# Fitting a helical minibinder to a cupin barrel

A tryptophan, with its broad indole ring, sits on a strand of our target, the Cupin 2 conserved barrel domain-containing protein from Alcanivorax. Nearby strands carry leucines, valines, a tyrosine and glutamates.

Target sequence: MALNVTGCSTASHAQHKSAHVTSPDQYRVLLENDQVLVLEMVLEPGESDRPHDHRDETVYFQKGGSLRITLPGGDAMDVTVPDGHVMWHKAWSHQVTNTGSEPVMAIIVEEKP

Starting minibinder, 87 residues: GSSSQRIAFSARMKRLYRAFIKMAEDDPDEAIRAIVAELERFRDERRDEEEYYDEEEYRRDMRQLMEIIIRLVRELQEQEERARRGS

The predicted pose of the binder on its target:
């Protein structure tokens, strides 16, 4: 019988998988409270994180570069961001690969509901 | 490149910068709450009618807000690290 042996409710971990939980080698928590989660992301050249979820986020690239962003369903896009670039994105899920030759570093601020 | 951006501090961002820095000295949690409220306001303006807002001004203002947040976070991390090493 393929029963799940966990005592957790069926959806609690599956609803939102934060980047620092799925990809602790690339994301670490700098600050978290009731209002916000602040993460530091570091992707070395050629490095990939794992698929993860973001709440509404503002991203500041301290060190830019070339990234491949893969969406659920498999569509992928290549983007290049300069150092100092800031972007905002509504809540989404993705996987990111550094396709460039330099580290990409960012600070991410996620707004909690 | 051929395009040259003139980045100027908006009056709003200058006031926010000063306010957040002062709040962070007294109550970092209140400063974070105020920053989140400002991020939410910027998000609402962009989401509703993005064509009404200058993309360059938006990006510059958000960069400045993020630098304030980064400074606050670094100060909190340094306080935590000092407490951990102090014995």
């Amino acid at each position: 019988m393929a029963l799940n042996v966990t005592g957790c409710s069926t959806a609690s971990h599956a609803q939102h998988k934060s980047a620092h939980v799925t990809s602790p080698d690339q994301y670490r928590v700098l600050l978290e409270n009731d209002q916000v989660l602040v993460l530091e992301m570091v992707l070395e050249p050629g490095e990939s994180d794992r698929p993860h979820d973001h709440r509404d986020e503002t991203v500041y690239f301290q060190k830019g570069g070339s990234l491949r962003i893969t969406l659920p369903g498999g569509d992928a896009m290549d983007v290049t961001v300069p150092d100092g670039h800031v972007m905002w994105h509504k809540a989404w899920s993705h996987q990111v690969t550094n396709t460039g030759s330099e580290p990409v570093m960012a600070i991410i601020v996620e707004e909690k509901p | 490149g051929s395009s040259s951006q003139r980045i100027a501090f908006s009056a709003r961002m200058k006031r926010l910068y000063r306010a957040f820095i002062k709040m962070a000295e007294d109550d970092p949690d209140e400063a974070i709450r105020a920053i989140v409220a400002e991020l939410e306001r910027f998000r609402d303006e962009r989401r509703d009618e993005e064509e009404y807002y200058d993309e360059e001004e938006y990006r510059r203002d958000m960069r400045q807000l993020m630098e304030i947040i980064i400074r606050l976070v670094r100060e909190l991390q340094e306080q935590e690290e000092r407490a951990r090493r102090g014995s």

Every structure and binding effect here is a computer prediction, not a measurement. Substitutions always belong to the binder, and each design modifies the current lead, initially the starting sequence.

## R33H/R63T

Problem: R33 in helix 2 touches target Q35, and R63 in helix 3 lies against target Y60 and G84. Is R33H/R63T predicted to weaken the interaction?

Solution: Yes, the modelled interaction weakens, and the design is dropped. It has no reliable placement on the target. Shorter side chains may fall short of these partners, but either substitution could be responsible.

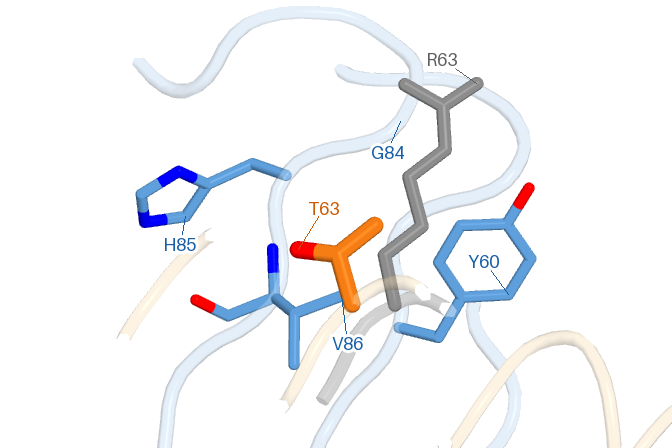
R63T overlaid on the earlier pose near target Y60 and G84, with the old side chain gray, the new one orange and target residues blue. Only one of the repeated predictions is pictured each time, with dashes for its possible hydrogen bonds; a bond that most other predictions lack is treated as absent in the text.

## M66E

Problem: M66 in helix 3 nestles against target Y60, I107 and V109. Does M66E make the binder less effective in the model?

Solution: Yes, less effective, so methionine stays. The binding mode becomes uncertain, probably because burying a carboxylate in this greasy patch is costly.

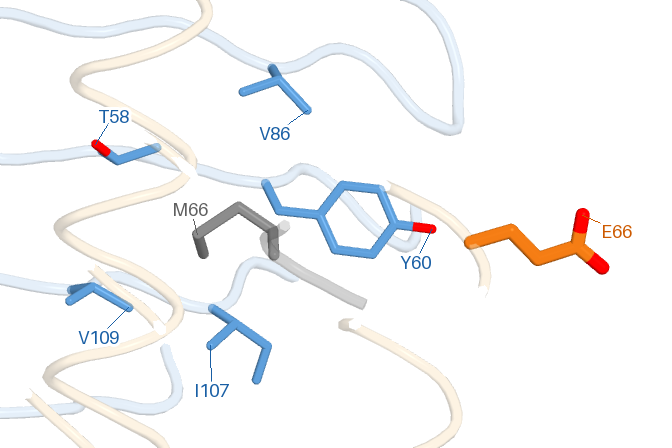
M66E overlaid on the earlier pose near target Y60, I107 and V109.

## K22E/R74Y

Problem: K22 in helix 1 makes no lasting contact, while R74 in helix 3 grazes target Q62. Should we expect K22E/R74Y to keep, gain or lose binding?

Solution: It is likely to gain binding, and becomes the current lead. Y74 rests on target L30 and hydrogen-bonds to target E40, while binder M66 trades target I107 for V86. Tyrosine's ring and hydroxyl plausibly suit these mixed neighbours, though E22, still without a partner, may contribute.

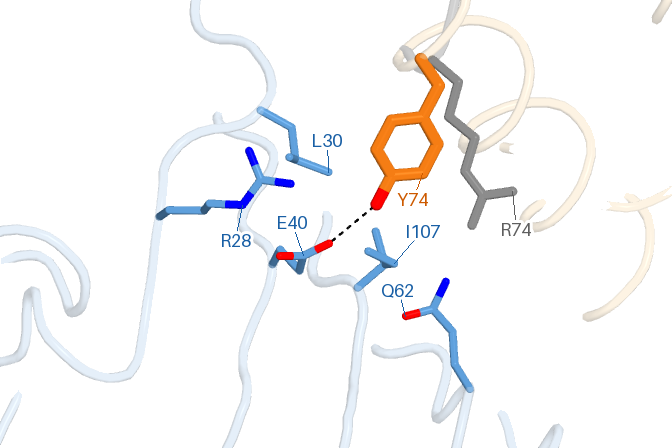
R74Y with target L30, E40 and Q62.

## E40T

Problem: The binder's own E40, in helix 2, presses against the like-charged target E111. Which predicted bin suits E40T: stronger binder, weaker binder or no change?

Solution: No change, so it is set aside. T40 hydrogen-bonds to target E111, but removing the apparent repulsion brings no clear benefit.

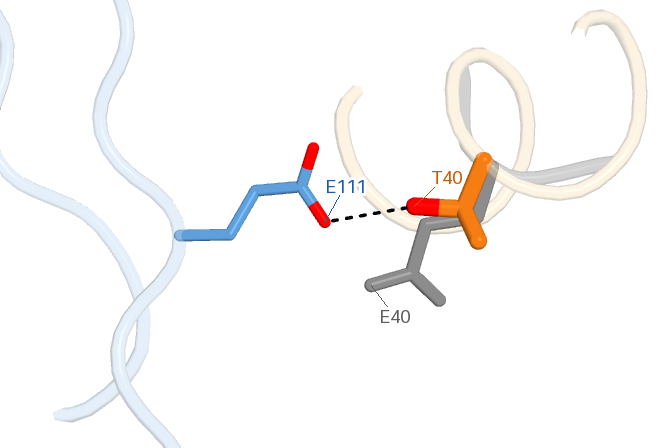
E40T beside target E111.

## E40Q/I70T

Problem: Binder E40 still faces target E111, and I70 in helix 3 touches target Y60 and I107. Is E40Q/I70T a predicted gain in affinity?

Solution: Yes, computed affinity improves, and both substitutions carry forward. Q40 hydrogen-bonds to target E111 and stays snug against it; the smaller T70 retains only target I107. Since E40T also removed the charge, neutralization alone seems insufficient. Glutamine's reach or threonine's compactness may matter.

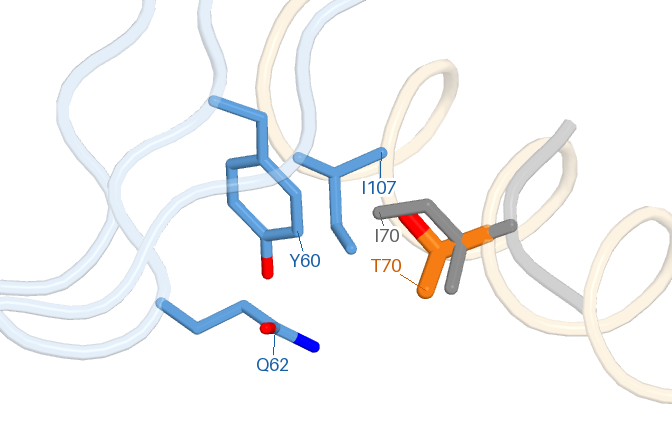
I70T with target Y60, Q62 and I107.

## D29V/R43L

Problem: Loop residue D29 brushes target N33. R43 in helix 2 leans on target W88 and forms a salt bridge with target E111. Will D29V/R43L let the modelled binder engage more strongly?

Solution: No, much less strongly, and the design is discarded. No dependable pose emerges. Leucine cannot form the salt bridge, a plausible cost, but valine might also disturb the loop.

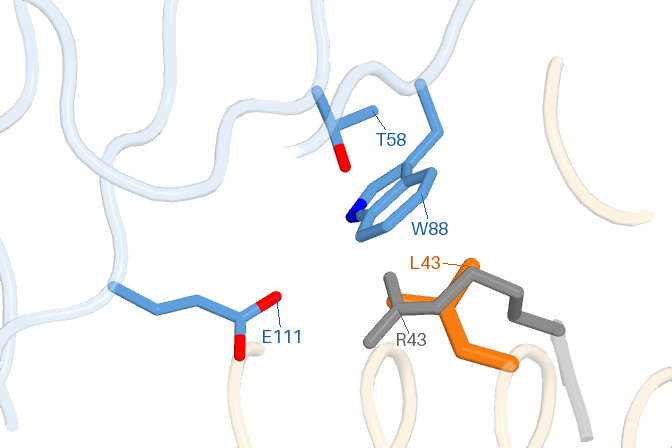
R43L near target T58, W88 and E111.

## E67Q

Problem: E67 in helix 3 hydrogen-bonds to target Y60. Does E67Q weaken the computed interaction?

Solution: No, it is essentially unaffected, and glutamate stays. Q67 touches target Y60 without the bond, while binder R33 gains a salt bridge to target D34. The hydrogen bond seems dispensable or compensated.

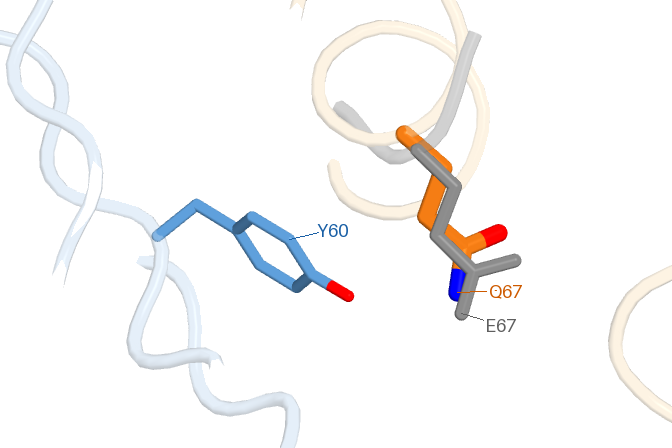
E67Q beside target Y60.

## M66Q/V73I

Problem: In helix 3, M66 now covers target T58, Y60 and V86, and V73 meets target L30 and V38. Is M66Q/V73I predicted to make the binder less effective?

Solution: Yes, far less effective, so neither is kept. The model cannot place the binder with certainty. Like glutamate, glutamine may be too polar for position 66, although isoleucine could also crowd position 73.

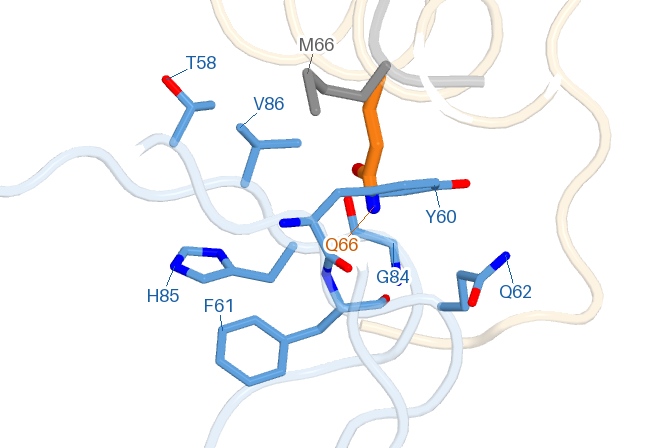
M66Q overlaid on the earlier pose near target T58, Y60 and V86.

## L39I/Y74L

Problem: L39 in helix 2 contacts target T58 and V109, while binder Y74 engages target L30 and E40. Is L39I/Y74L expected to keep, gain or lose binding?

Solution: It is likely to keep it, and the current lead stands. I39 only skims target T58, and L74 loses its hold. Binder I69 picks up target V109, while binder I32 leaves target V36. The contacts hardly explain this tolerance, which cautions against crediting tyrosine alone for the earlier gain.

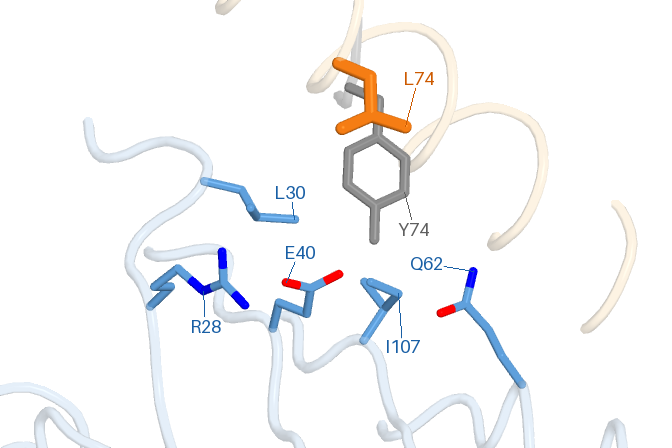
Y74L with target L30, E40 and I107.

## R43K/V73I

Problem: Binder R43 engages target W88 and E111, and binder V73 touches target L30 and V38. Sort R43K/V73I by prediction: stronger, weaker or no change?

Solution: Weaker, so both are dropped. K43 and I73 preserve those contacts, but binder Q40 loses its hydrogen bond to target E111. Both designs containing V73I fare worse, hinting at limited room, though neither isolates it.

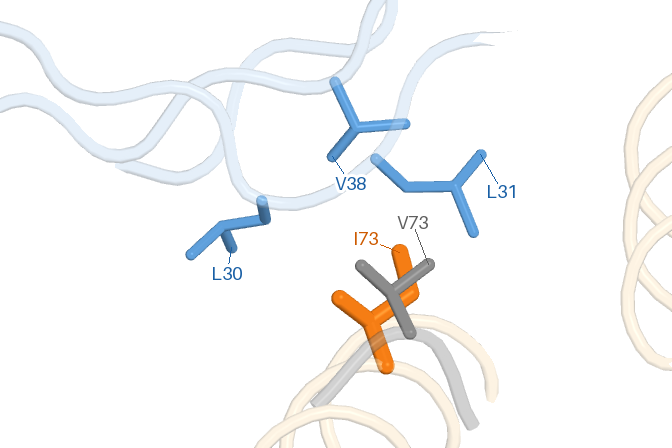
V73I with target L30, L31 and V38.

## R59Q

Problem: R59 in helix 3 has no consistent target partner. Is R59Q a gain-of-affinity substitution in the model?

Solution: Yes, predicted affinity improves, making this the current lead. Q59 hydrogen-bonds to target H85 and the backbone of target V86. Its amide, both donor and acceptor, probably suits the strand's available polar groups.

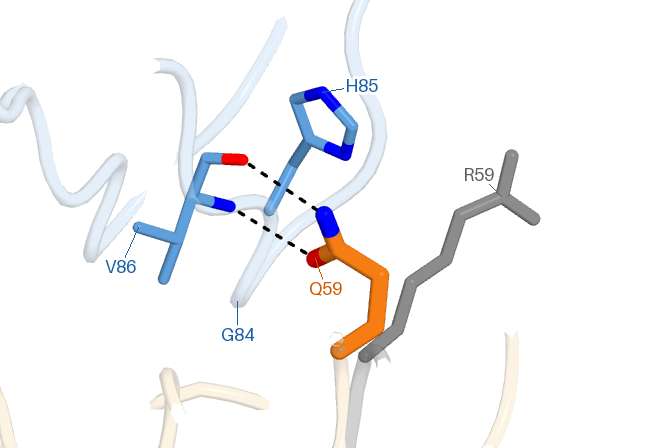
R59Q with target G84, H85 and V86.

## S3D/D27S/Q77W

Problem: S3 in helix 1 and loop residue D27 make no stable contacts. Q77 in helix 3 touches target L30 and hydrogen-bonds to the backbone of target V29. Will S3D/D27S/Q77W engage the target more strongly in the model?

Solution: Yes, much more strongly, and all three carry forward. W77 lies against target R28 and L30, while D3 and S27 remain unengaged. The pose shifts: in helix 1, R12 reaches target W88 and R15 forms a salt bridge with target E111. In helix 2, I32, R33 and Q40 lose links to target L31, Q35 and E111, respectively. The broad indole may help, but its share cannot be separated from the other changes.

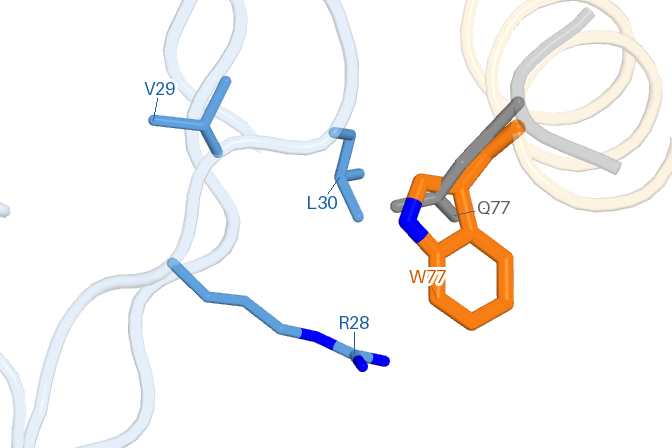
Q77W with target R28, V29 and L30.

## E55Y/W77L

Problem: E55 in helix 3 has no regular partner, and binder W77 covers target R28 and L30. Does E55Y/W77L weaken the predicted interaction?

Solution: No, it is essentially unaffected, and neither is adopted. Y55 grazes target H85 and V86, L77 merely brushes the tryptophan's former partners, and binder L76 leaves target L31. The indole appears nonessential, unless tyrosine compensates.

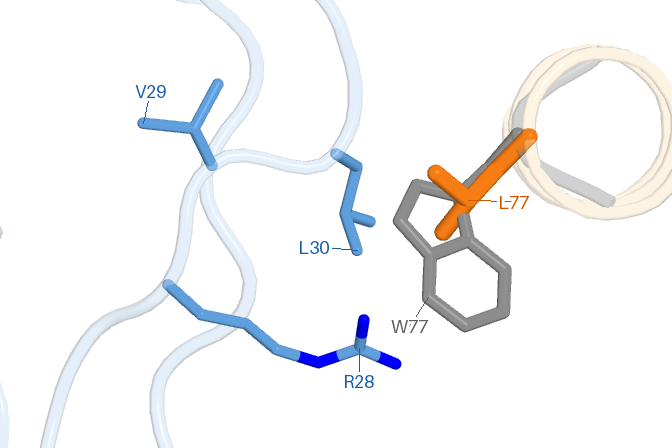
W77L with target R28, V29 and L30.

## F20M

Problem: F20 in helix 1 sits against target V38 and V109. Is F20M expected to make the binder less effective?

Solution: No, about equally effective, so phenylalanine stays. M20 lightly touches target V36, V38 and V109, and binder L76 loses target L31. A flexible hydrophobic side chain apparently suffices here.

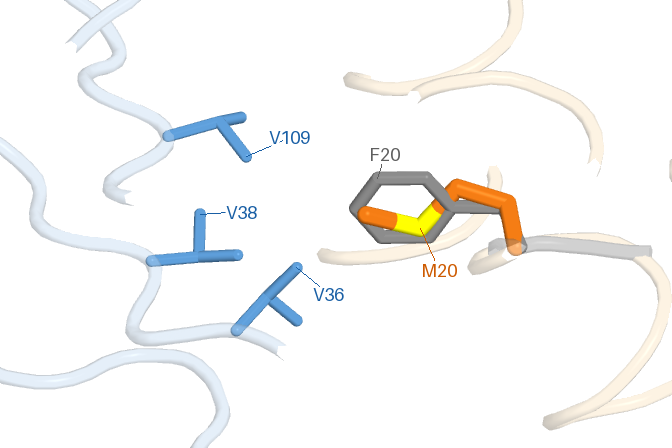
F20M with target V36, V38 and V109.

## A19I/E67Q

Problem: A19 in helix 1 skims target Q35 and V36, and binder E67 touches and hydrogen-bonds to target Y60. Should A19I/E67Q be expected to keep, gain or lose binding?

Solution: It is likely to keep it, leaving the current lead unchanged. I19 meets target Q35 and V36 more fully, but Q67 retains contact without the bond, and binder L76 slips off target L31. Gains and losses may cancel.

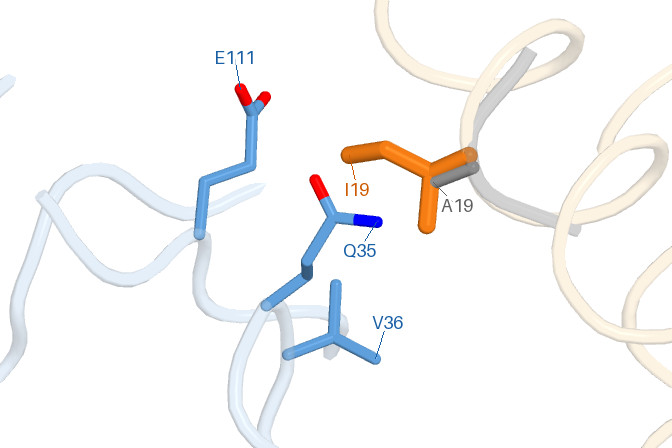
A19I with target Q35 and V36.

## E55Y

Problem: Binder E55 still lacks a partner. Where do the predictions put E55Y alone: stronger, weaker or no change?

Solution: No change, so it is not retained. Y55 again only grazes target H85 and V86, making it unlikely that it masked a large cost of W77L.

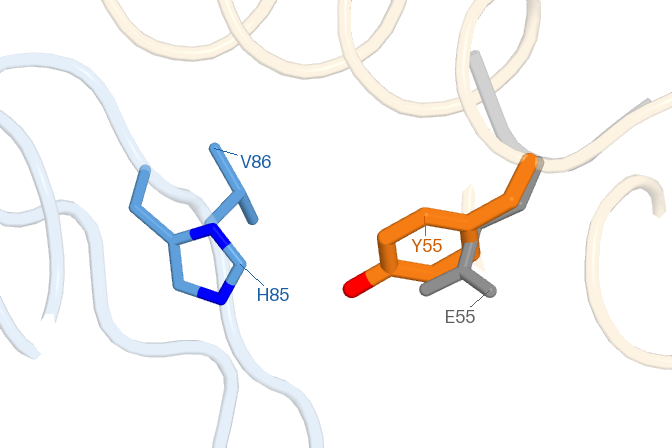
E55Y near target H85 and V86.

## Q40R

Problem: Since the pose shifted, Q40 in helix 2 has had no lasting contact. Is Q40R a predicted gain in affinity?

Solution: No, computed affinity is about unchanged, and glutamine stays. R40 finds no partner either, probably because this position now lies outside the interface.

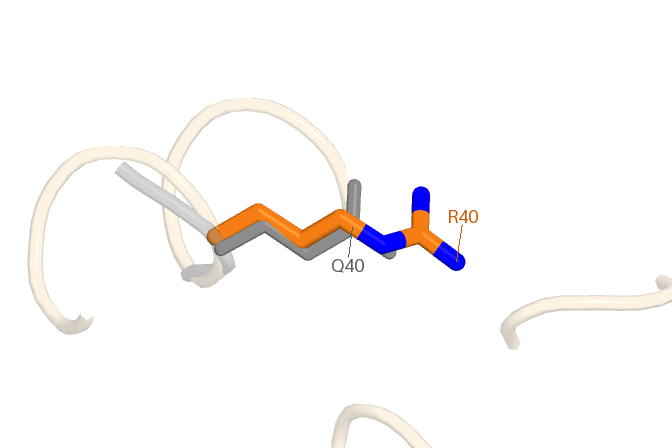
Q40R, with no target residue close enough to be drawn.

## R15V

Problem: R15 in helix 1 lies along target E111 and forms a salt bridge with it. Will R15V let the modelled binder engage more strongly?

Solution: No, about as strongly, so arginine remains. V15 still touches target E111, though the bridge disappears, as does binder E67's hydrogen bond to target Y60. Water may screen this charge pair, limiting its value.

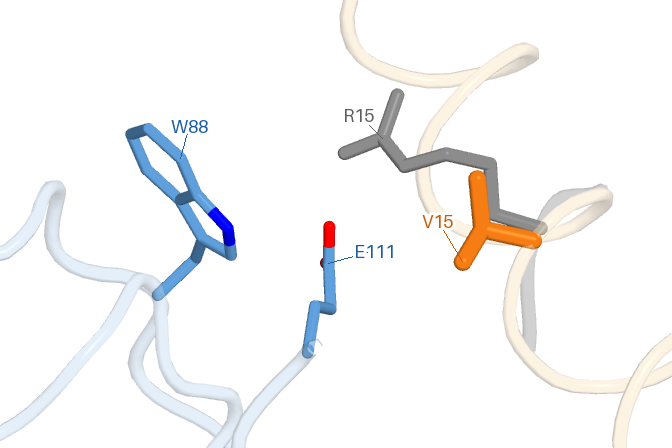
R15V with target W88 and E111.

## F20L/T70F

Problem: Binder F20 contacts target V38 and V109, and binder T70 contacts target I107. Is F20L/T70F predicted to weaken the interaction?

Solution: Yes, the modelled interaction weakens, and the design is dropped. L20 only brushes target L31. F70 spreads over target L30, Q62 and I107, and binder A19 gains target Q35. However, binder Y74 loses target I107 and its bond to target E40, and binder L76 loses target L31. The new ring may crowd its neighbours, or leucine may underfill position 20.

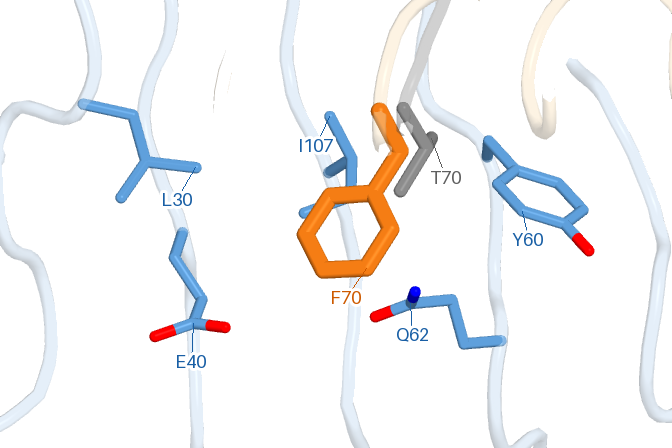
T70F with target L30, E40, Q62 and I107.

## What this target wants

The best design combines S3D/K22E/D27S/E40Q/R59Q/I70T/R74Y/Q77W. It is predicted to bind far better than the start, with a confidently modelled interface.

Final sequence: GSDSQRIAFSARMKRLYRAFIEMAEDSPDEAIRAIVAELQRFRDERRDEEEYYDEEEYQRDMRQLMEIITRLVYELWEQEERARRGS

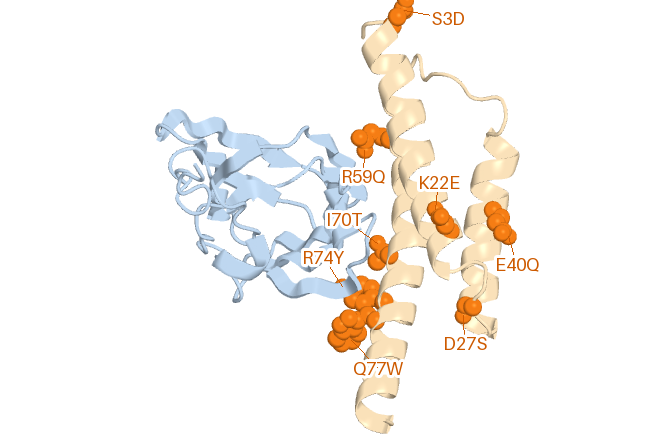
The final complex, with the target pale blue, the binder pale orange and side chains that differ from the start as orange spheres.

The predictions favor a hydrophobic surface laid across the target's strands by helices 1 and 3. Binder M66 covers target T58, Y60 and V86, and has the clearest case for staying nonpolar. Binder L16 and F20 meet target V109, with methionine tolerated at 20. Binder M23 and L76 touch target L31, and M62 touches target V86, although these three go untested. Compact T70 and V73 sit against target I107 and L30/V38, respectively.

Around this core, the models favor glutamine at binder position 59, bonding to the backbone of target V86. Aromatics at binder positions 74 and 77 arrive in improved designs and cover target L30, yet designs with leucine at either fare similarly. Binder R15's salt bridge and binder E67's hydrogen bond appear optional.

The predictions argue against a negative charge at binder position 66. Less certainly, because these substitutions come in pairs, they discourage glutamine there, extra bulk at 70 or 73, and replacing R63 or, in the earlier pose, R43.